# A nanobody against MutT: what does each substitution do?

How does a binder hold a surface that crowds acidic loops beside an exposed tryptophan and a few basic side chains? Charge must meet opposite charge, while greasy and aromatic groups need close partners of their own. The target is the 8-oxo-dGTP pyrophosphatase MutT, a NUDIX-family protein from Acinetobacter puyangensis. MutT enzymes clear oxidized nucleotides before they enter DNA. The binder is a nanobody. All structures and binding effects here are computed, not measured.

Target sequence: MIRHKVCPIVLKKNQARLDILLFQHPNAGIQLVKGTPDPDEDLIQAAARELWEESGLKVNPDSLHYLGEKIFSIVNQQWHFYYCESNENRMQWSWQTIDDHGHTFDFFWSDLHNIHQKMKDWKMHPVFSDVLLYIQKHFKQGHK

Starting nanobody: EVQLVESGGGLVQAGGSLRLSCVASGIPVGLTRMAWYRQPPGNERDWVATILYDDGFYADSVKGRFTVSRDNAKNTLYLQMNSLEPEDTATYYCWDNKGDIWGQGTLVTVSS

Here is the predicted structure of the unmutated complex.
């Protein structure tokens, strides 16, 4: 049975630059917020909940827009993508999750247009590099 | 051992209100993500609402009518159900994400 994930993409526009929200996991490198929906949970609600749980950003689920879905065979998972635009002013912050031991995630913004170059310097599971390239295709420069 | 015990179900006329309780033991309700589910007679289980930190997330069918909350001092999760409809008739369960633990359920019957 293929596993399902929701991925709430958070974007921030500064004139011509489009930033995407990422975080440093203490043990696993750079990631995007994602999670497994609870049994029978509505996916858009799960996306908003995962963002709240993992990052401390509270968004109205109605402000999330469906981007698409894709199967990532390296992890045998089907990811469902939603995005929102944020007016968050913090350039970086730390958030402690509710999980066992309360991992602290360090959030930061990265230029989505330049993401290929940035990824060369990061510790990152291959699924996340594939995810970032998928996202970048949907927000190409000059037409976003 | 984690245990969840629901109560507060019963018979109510359409338009009425009920408050369900879920008393937890073996785990603090404030340290886990918890949810309410319901199973209508002869149907599959449906997600109703989730509480995380102090915020609720709701299925479209109950949004605006149901409110999830908790009282950490009493280690209790609540579901306030207002403007009840016959379609809300179901056995209601609380669920703890961390242990994947379910209560035994409490029956709510909404008559027209």
């Amino acid at each position: 049975m293929i596993r399902h994930k929701v991925c709430p993409i958070v974007l921030k526009k500064n004139q011509a630059r489009l930033d995407i929200l990422l975080f440093q996991h203490p043990n696993a490198g750079i990631q995007l917020v994602k999670g497994t929906p609870d049994p029978d949970e509505d996916l858009i609600q799960a996306a908003a909940r995962e963002l709240w749980e993992e990052s401390g950003l509270k968004v109205n689920p109605d402000s999330l827009h469906y981007l698409g879905e894709k199967i990532f065979s390296i992890v045998n998972q089907q990811w469902h993508f939603y995005y929102c635009e944020s007016n968050e002013n913090r350039m970086q912050w730390s958030w402690q999750t509710i999980d066992d031991h309360g991992h602290t995630f360090d959030f930061f913004w990265s230029d989505l247009h330049n993401i290929h170059q940035k990824m060369k310097d990061w510790k990152m599971h291959p699924v996340f590099s594939d995810v970032l390239l998928y996202i970048q295709k949907h927000f190409k420069q000059g037409h976003k | 051992e984690v245990q969840l015990v629901e109560s507060g179900g019963g018979l109510v006329q359409a338009g009425g209100s009920l408050r369900l309780s879920c008393v937890a033991s073996g785990i603090p309700v404030g340290l886990t993500r918890m949810a309410w589910y319901r199973q209508p007679p002869g149907n599959e289980r449906d997600w109703v609402a989730t509480i995380l930190y102090d915020d609720g997330f709701y299925a479209d069918s109950v949004k605006g009518r149901f409110t999830v909350s908790r009282d950490n001092a009493k280690n209790t999760l609540y579901l306030q159900m207002n403007s009840l409809e016959p379609e809300d008739t179901a056995t209601y369960y609380c669920w703890d994400n961390k242990g994947d633990i379910w209560g035994q359920g409490t029956l709510v019957t909404v008559s027209s």

Binder numbers simply count along the chain shown. In the starting model, binder Arg33 forms salt bridges with target Asp38 and Glu53, and binder Trp47 lies along the stretch from target Asp40 to Gln45. The starting design is the first "current lead"; each mutant is compared with the lead of its moment.

## Lys98 to Pro

What happens when binder Lys98, in CDR3, becomes proline? In the current lead, this lysine makes a salt bridge with target Asp100. Proline is uncharged and stiffens the backbone.

Prediction: predicted affinity is much lower, and the lead stays as it was. The model finds no dependable placement for the mutant, so there are no new contacts to read. Loss of the positive charge facing Asp100 may contribute, but cannot be shown to explain so large a drop.

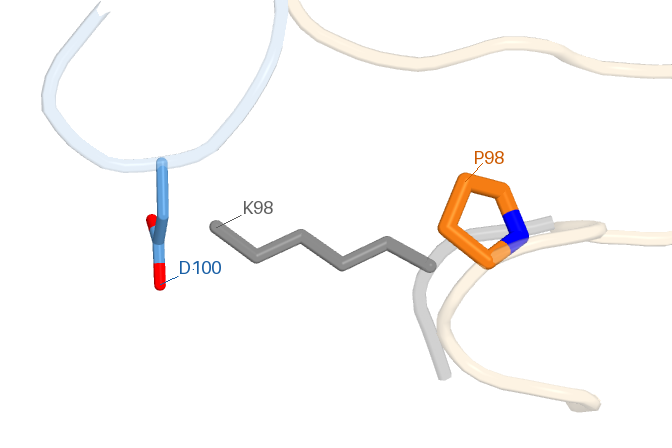
Binder Lys98 to Pro, laid onto the earlier design's pose, near target Asp100; the old side chain is gray, the new one orange and the target blue. In every panel, a dashed line is a polar contact in that particular model; the text follows the consensus of the predictions, so the two can differ.

## Pro28 to Asp

Can a negative charge in CDR1 matter if it sits away from the target? Binder Pro28 makes no lasting contact in the current lead, and this substitution replaces it with aspartate.

Prediction: predicted binding is essentially unchanged, so proline remains. Asp28 also finds no steady partner on the target, which probably explains why the swap matters so little.

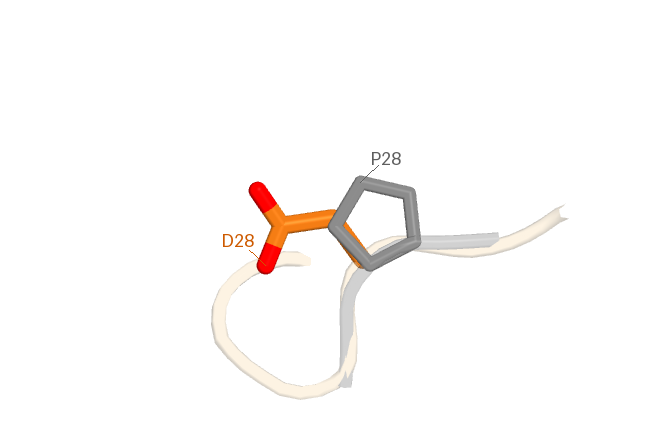
Binder Pro28 to Asp, with no target residue close enough to be drawn.

## Asn97 to Arg

What might a long, positively charged side chain do in CDR3? Binder Asn97 has only a marginal contact with target Asp38, and the substitution puts arginine there.

Prediction: the substitution is predicted to strengthen binding, and Arg97 joins the current lead. It forms a salt bridge with target Asp38, while binder Tyr53 loses its hydrogen bond to the backbone of target Ile98. The likely reason for the gain is opposite charge: arginine can pair with the aspartate, whereas asparagine is neutral.

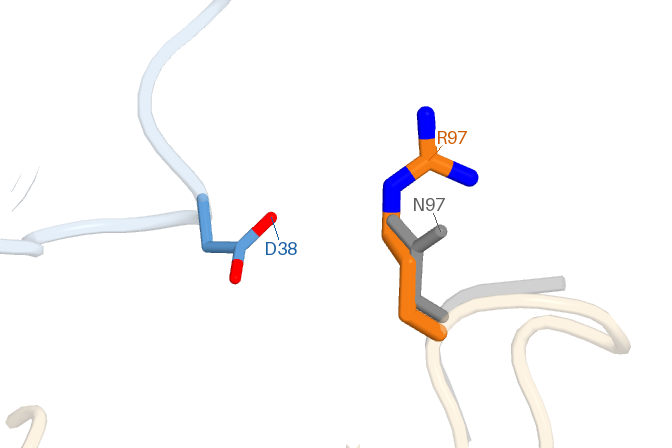
Binder Asn97 to Arg, beside target Asp38.

## Trp95 to Lys

Would a positive charge serve better than an aromatic ring near the same acidic residue? Binder Trp95, in CDR3, lies against target Asp38 and Pro39. The substitution gives up its broad ring for lysine.

Prediction: predicted binding is greatly reduced, and Trp95 stays. No trustworthy pose emerges, so any new lysine contacts are unknown. A plausible reading is that the tryptophan's large nonpolar surface against Pro39 is missed, and that a charge suited to Asp38 does not replace it.

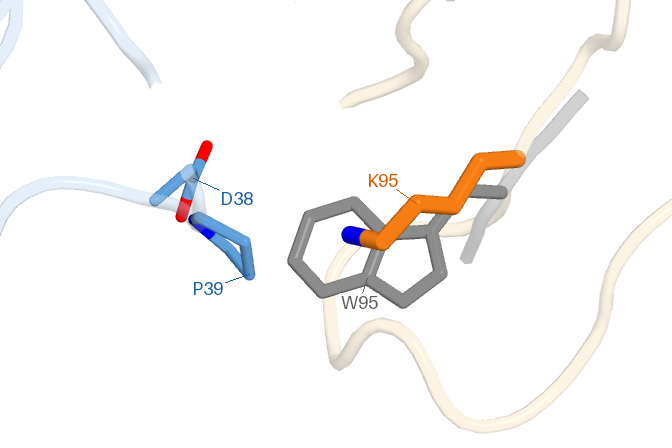
Binder Trp95 to Lys, beside target Asp38 and Pro39.

## Phe57 to Met

Is any greasy side chain good enough beside the target's helix? Binder Phe57, in CDR2, rests on target Ala48, Arg49 and Trp52. Methionine is also nonpolar, but flexible and without a ring.

Prediction: predicted affinity is lower, and phenylalanine is kept. Met57 touches target Gln45, Ala48 and Arg49 but no longer Trp52. Elsewhere, binder Tyr53 gains a hydrogen bond to target Trp95 and binder Trp102 reaches Pro39, while binder Trp47 loses its contacts with Asp40, Glu41 and Asp42. The missing aromatic ring beside Trp52 is one likely cause.

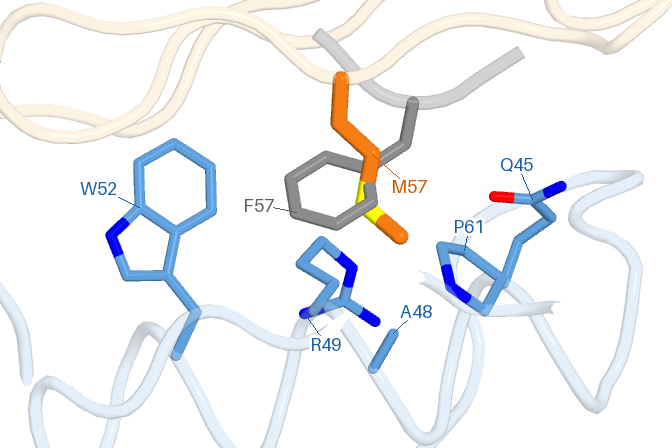
Binder Phe57 to Met, near target Gln45, Ala48, Arg49, Trp52 and Pro61.

## Phe57 to Asp

What if the same position carries a negative charge? Binder Phe57 still covers target Ala48, Arg49 and Trp52 in the current lead. Aspartate could in principle attract Arg49, but it is small and polar.

Prediction: the substitution is predicted to weaken binding severely, so the lead does not change. The model gives no reliable arrangement for Asp57. Its polarity and small size probably suit the nonpolar surface of Ala48 and Trp52 poorly.

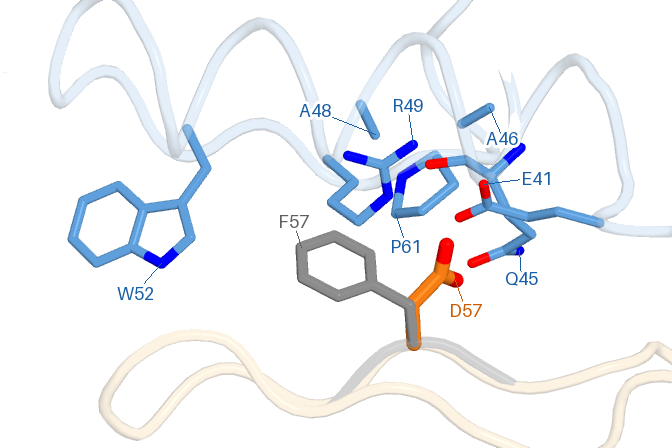
Binder Phe57 to Asp, laid onto the earlier design's pose, near target Glu41, Gln45, Ala46, Ala48, Arg49, Trp52 and Pro61.

## Leu52 to Trp

Does a bigger side chain find more to hold in the middle of CDR2? Binder Leu52 touches target Trp52 and Glu53, and its backbone hydrogen-bonds to that same Trp52. The substitution brings in a much bulkier aromatic group.

Prediction: predicted affinity is far lower, and leucine stays for now. The mutant's binding pose cannot be modelled with confidence. Sheer size is the likeliest problem, as tryptophan may need more room than this spot offers.

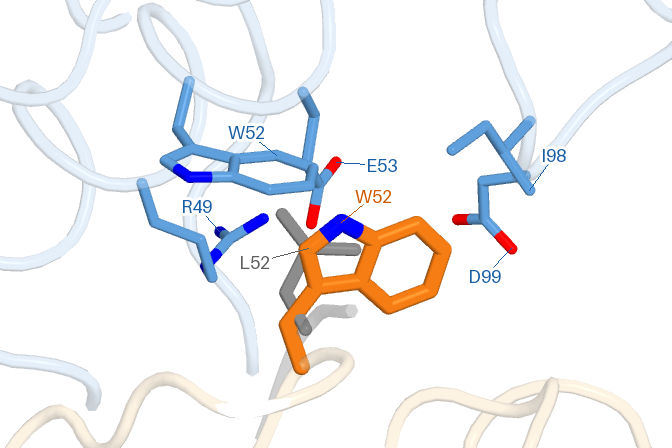
Binder Leu52 to Trp, near target Arg49, Trp52, Glu53, Ile98 and Asp99.

## Leu52 to Ala

And if the side chain shrinks instead? The starting point is the same leucine, in contact with target Trp52 and Glu53 and hydrogen-bonded through its backbone to Trp52. Alanine keeps only a small nonpolar stub.

Prediction: predicted binding is improved, and Ala52 is carried forward alongside Arg97. Ala52 contacts target Arg49 and Glu53 and keeps the backbone hydrogen bond to Trp52. Two contacts disappear elsewhere: binder Asp55's hydrogen bond to Trp52 and binder Arg97's salt bridge with Asp38. The small side chain may simply fit this crowded spot better.

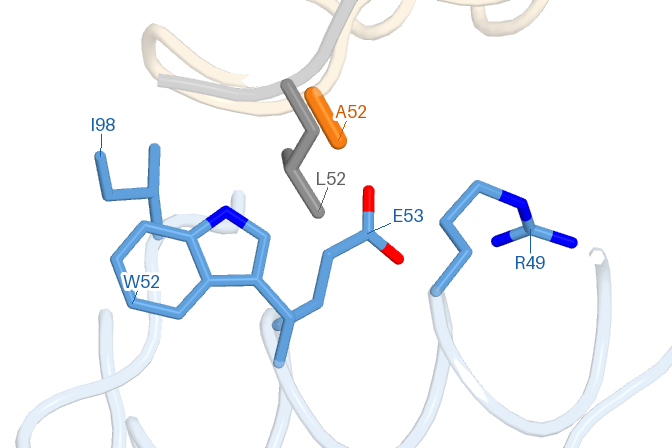
Binder Leu52 to Ala, near target Arg49, Trp52, Glu53 and Ile98.

## Phe57 to Leu

Can a branched, nonpolar side chain stand in for phenylalanine? Binder Phe57 continues to lie on target Ala48, Arg49 and Trp52. Leucine stays hydrophobic but is smaller and has no ring.

Prediction: predicted binding is much reduced, and Phe57 remains in the lead. No pose is firm enough to name Leu57's contacts. Hydrophobicity alone is apparently insufficient; the aromatic ring probably matters.

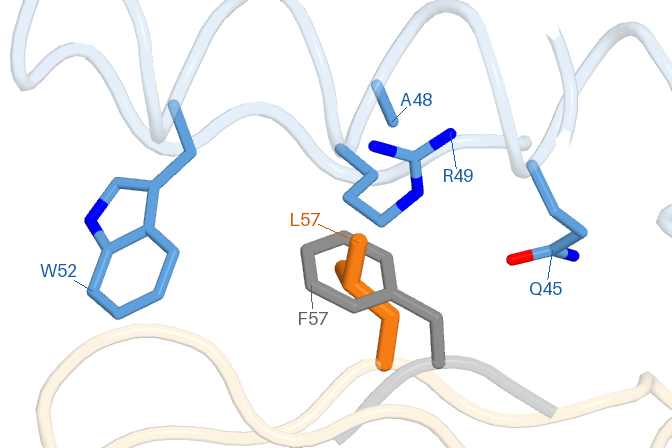
Binder Phe57 to Leu, near target Gln45, Ala48, Arg49 and Trp52.

## Tyr53 to Arg

Can arginine take over from a tyrosine that does several jobs? Binder Tyr53, in CDR2, touches target Trp52, Glu53 and Ile98, and its side chain hydrogen-bonds to the backbone of Glu53.

Prediction: predicted affinity is about the same, so the lead keeps tyrosine. Arg53 contacts target Trp52, Trp95 and Ile98 and hydrogen-bonds to the backbone of Glu53 and Gln96. Arginine is also large and able to hydrogen-bond, which may be why it compensates.

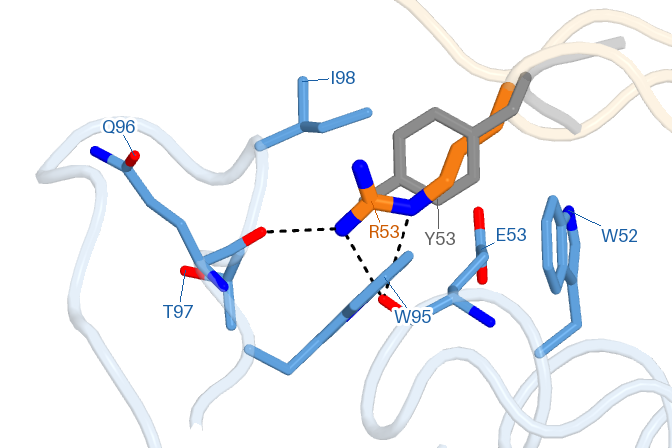
Binder Tyr53 to Arg, near target Trp52, Glu53, Trp95, Gln96, Thr97 and Ile98.

## Tyr53 to Ser

Is a hydroxyl group enough without tyrosine's ring? Binder Tyr53 still meets target Trp52, Glu53 and Ile98, with its hydrogen bond to Glu53's backbone. Serine is polar but very short.

Prediction: the substitution is predicted to weaken binding, and Tyr53 is retained. Ser53 touches only target Trp52. Its small size likely leaves it unable to cover the surface that tyrosine covers.

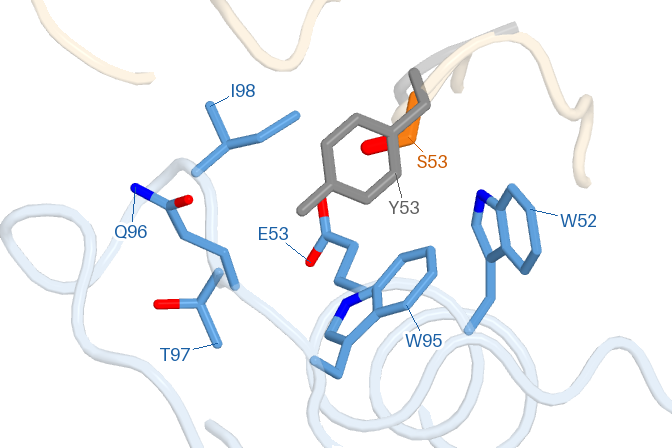
Binder Tyr53 to Ser, near target Trp52, Glu53, Trp95, Gln96, Thr97 and Ile98.

## Trp95 to Glu

How does a negative charge fare where binder Trp95 meets target Asp38 and Pro39? The substitution exchanges a large ring for an acid.

Prediction: predicted affinity is drastically lower, and the lead is untouched. The model cannot settle where Glu95 goes. Losing the aromatic surface is a likely cost, and a second negative charge near Asp38 should add repulsion.

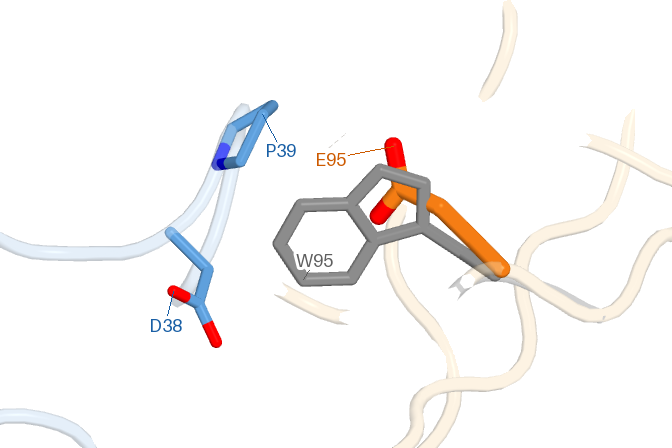
Binder Trp95 to Glu, laid onto the earlier design's pose, near target Asp38 and Pro39.

## Phe57 to Arg

Might a long, basic side chain work at position 57? Binder Phe57 contacts target Ala48, Arg49 and Trp52; arginine is comparably large, but charged.

Prediction: predicted binding is sharply reduced, and phenylalanine stays. The mutant yields no convincing pose. Arginine lacks the nonpolar ring and brings a positive charge toward target Arg49, a probable mismatch.

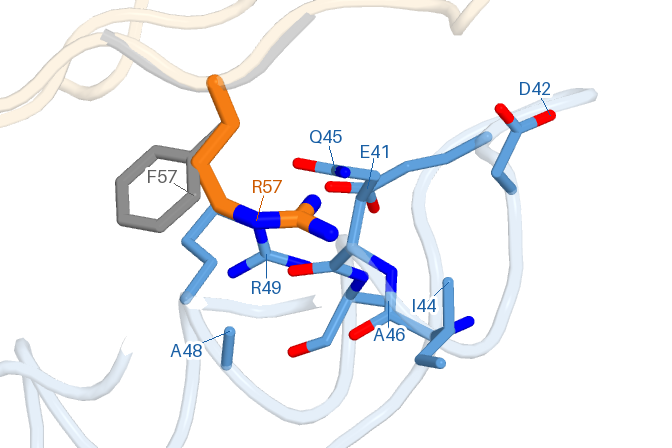
Binder Phe57 to Arg, laid onto the earlier design's pose, near target Glu41, Asp42, Ile44, Gln45, Ala46, Ala48 and Arg49.

## Asp55 to Glu

Does one extra carbon matter if the charge stays the same? Binder Asp55, in CDR2, touches target Trp52 and Lys58 and forms a salt bridge with Lys58. Glutamate is slightly longer.

Prediction: predicted affinity is higher, and Glu55 joins Arg97 and Ala52 in the lead. The new side chain has the same listed partners, including the Lys58 salt bridge. The contacts therefore do not explain the gain, though the extra length may help.

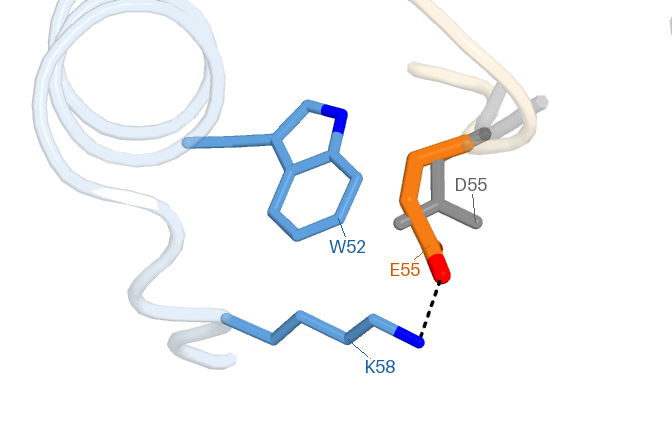
Binder Asp55 to Glu, near target Trp52 and Lys58.

## Lys98 to Pro, on the updated lead

What does this substitution do now that Arg97, Ala52 and Glu55 are present? Binder Lys98 still forms its salt bridge with target Asp100.

Prediction: predicted binding is nearly unchanged, unlike the large loss in the original background, and lysine is kept. Pro98 has no steady target contact. Binder Trp47 gains a backbone hydrogen bond to target Asp40, while binder Asp46 comes near that residue with the same charge. Why the two backgrounds differ is unclear, and no single earlier substitution can be credited.

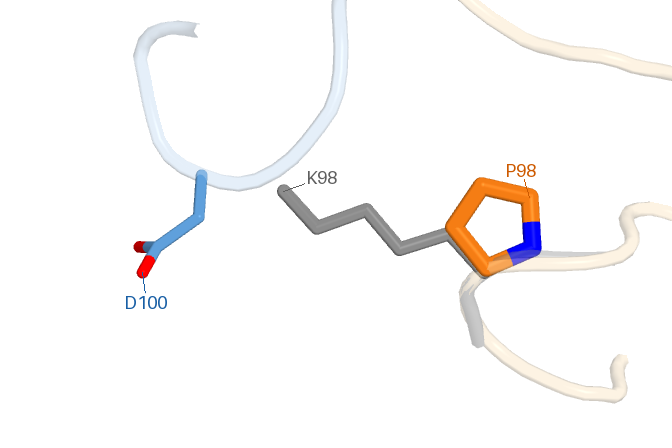
Binder Lys98 to Pro in the updated lead, near target Asp100.

## Leu31 to Ile

Does reshaping a greasy side chain matter at the edge of the site? Binder Leu31, in CDR1, makes only a fleeting contact with target Ile98. Isoleucine has the same size and a different branching.

Prediction: predicted affinity stays about level, so leucine remains. Ile31 has no steady target contact. With so little at stake before or after, a small effect is unsurprising.

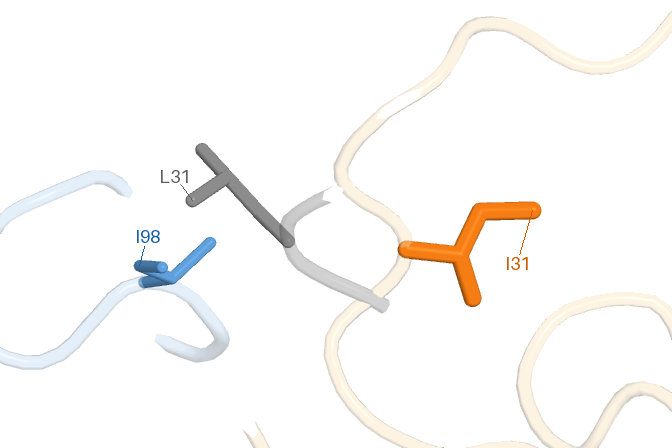
Binder Leu31 to Ile, near target Ile98.

## What does this target want from a binder?

The best design overall carries Asn97 to Arg, Leu52 to Ala and Asp55 to Glu. Its predicted affinity is far higher than that of the starting design, and its modelled interface is confident.

Final nanobody: EVQLVESGGGLVQAGGSLRLSCVASGIPVGLTRMAWYRQPPGNERDWVATIAYDEGFYADSVKGRFTVSRDNAKNTLYLQMNSLEPEDTATYYCWDRKGDIWGQGTLVTVSS

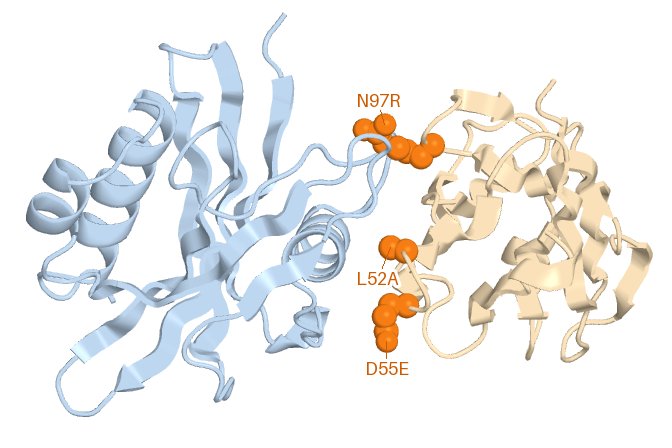
The whole final complex, with the target pale blue, the binder pale orange and the side chains that differ from the start shown as orange spheres.

The predictions favor aromatic side chains at two binder positions: Phe57 over target Ala48, Arg49 and Trp52, and Trp95 against Asp38 and Pro39. Every replacement tried at either is predicted to weaken binding, whether charged or, at position 57, merely greasy. Position 53 favors a large side chain that can hydrogen-bond; tyrosine and arginine are predicted to be similar, serine poorer.

At position 52, small is favored and tryptophan is best avoided. At 55, an acid facing target Lys58 suits the site, with glutamate preferred over aspartate for reasons the contacts leave open. Arginine at 97 is favored, but its salt bridge with Asp38 is absent from the final model, so that explanation is tentative. Lysine at 98 pairs with Asp100, yet its importance seems to depend on the rest of the design. Positions 28 and 31 offer little leverage in the changes tried.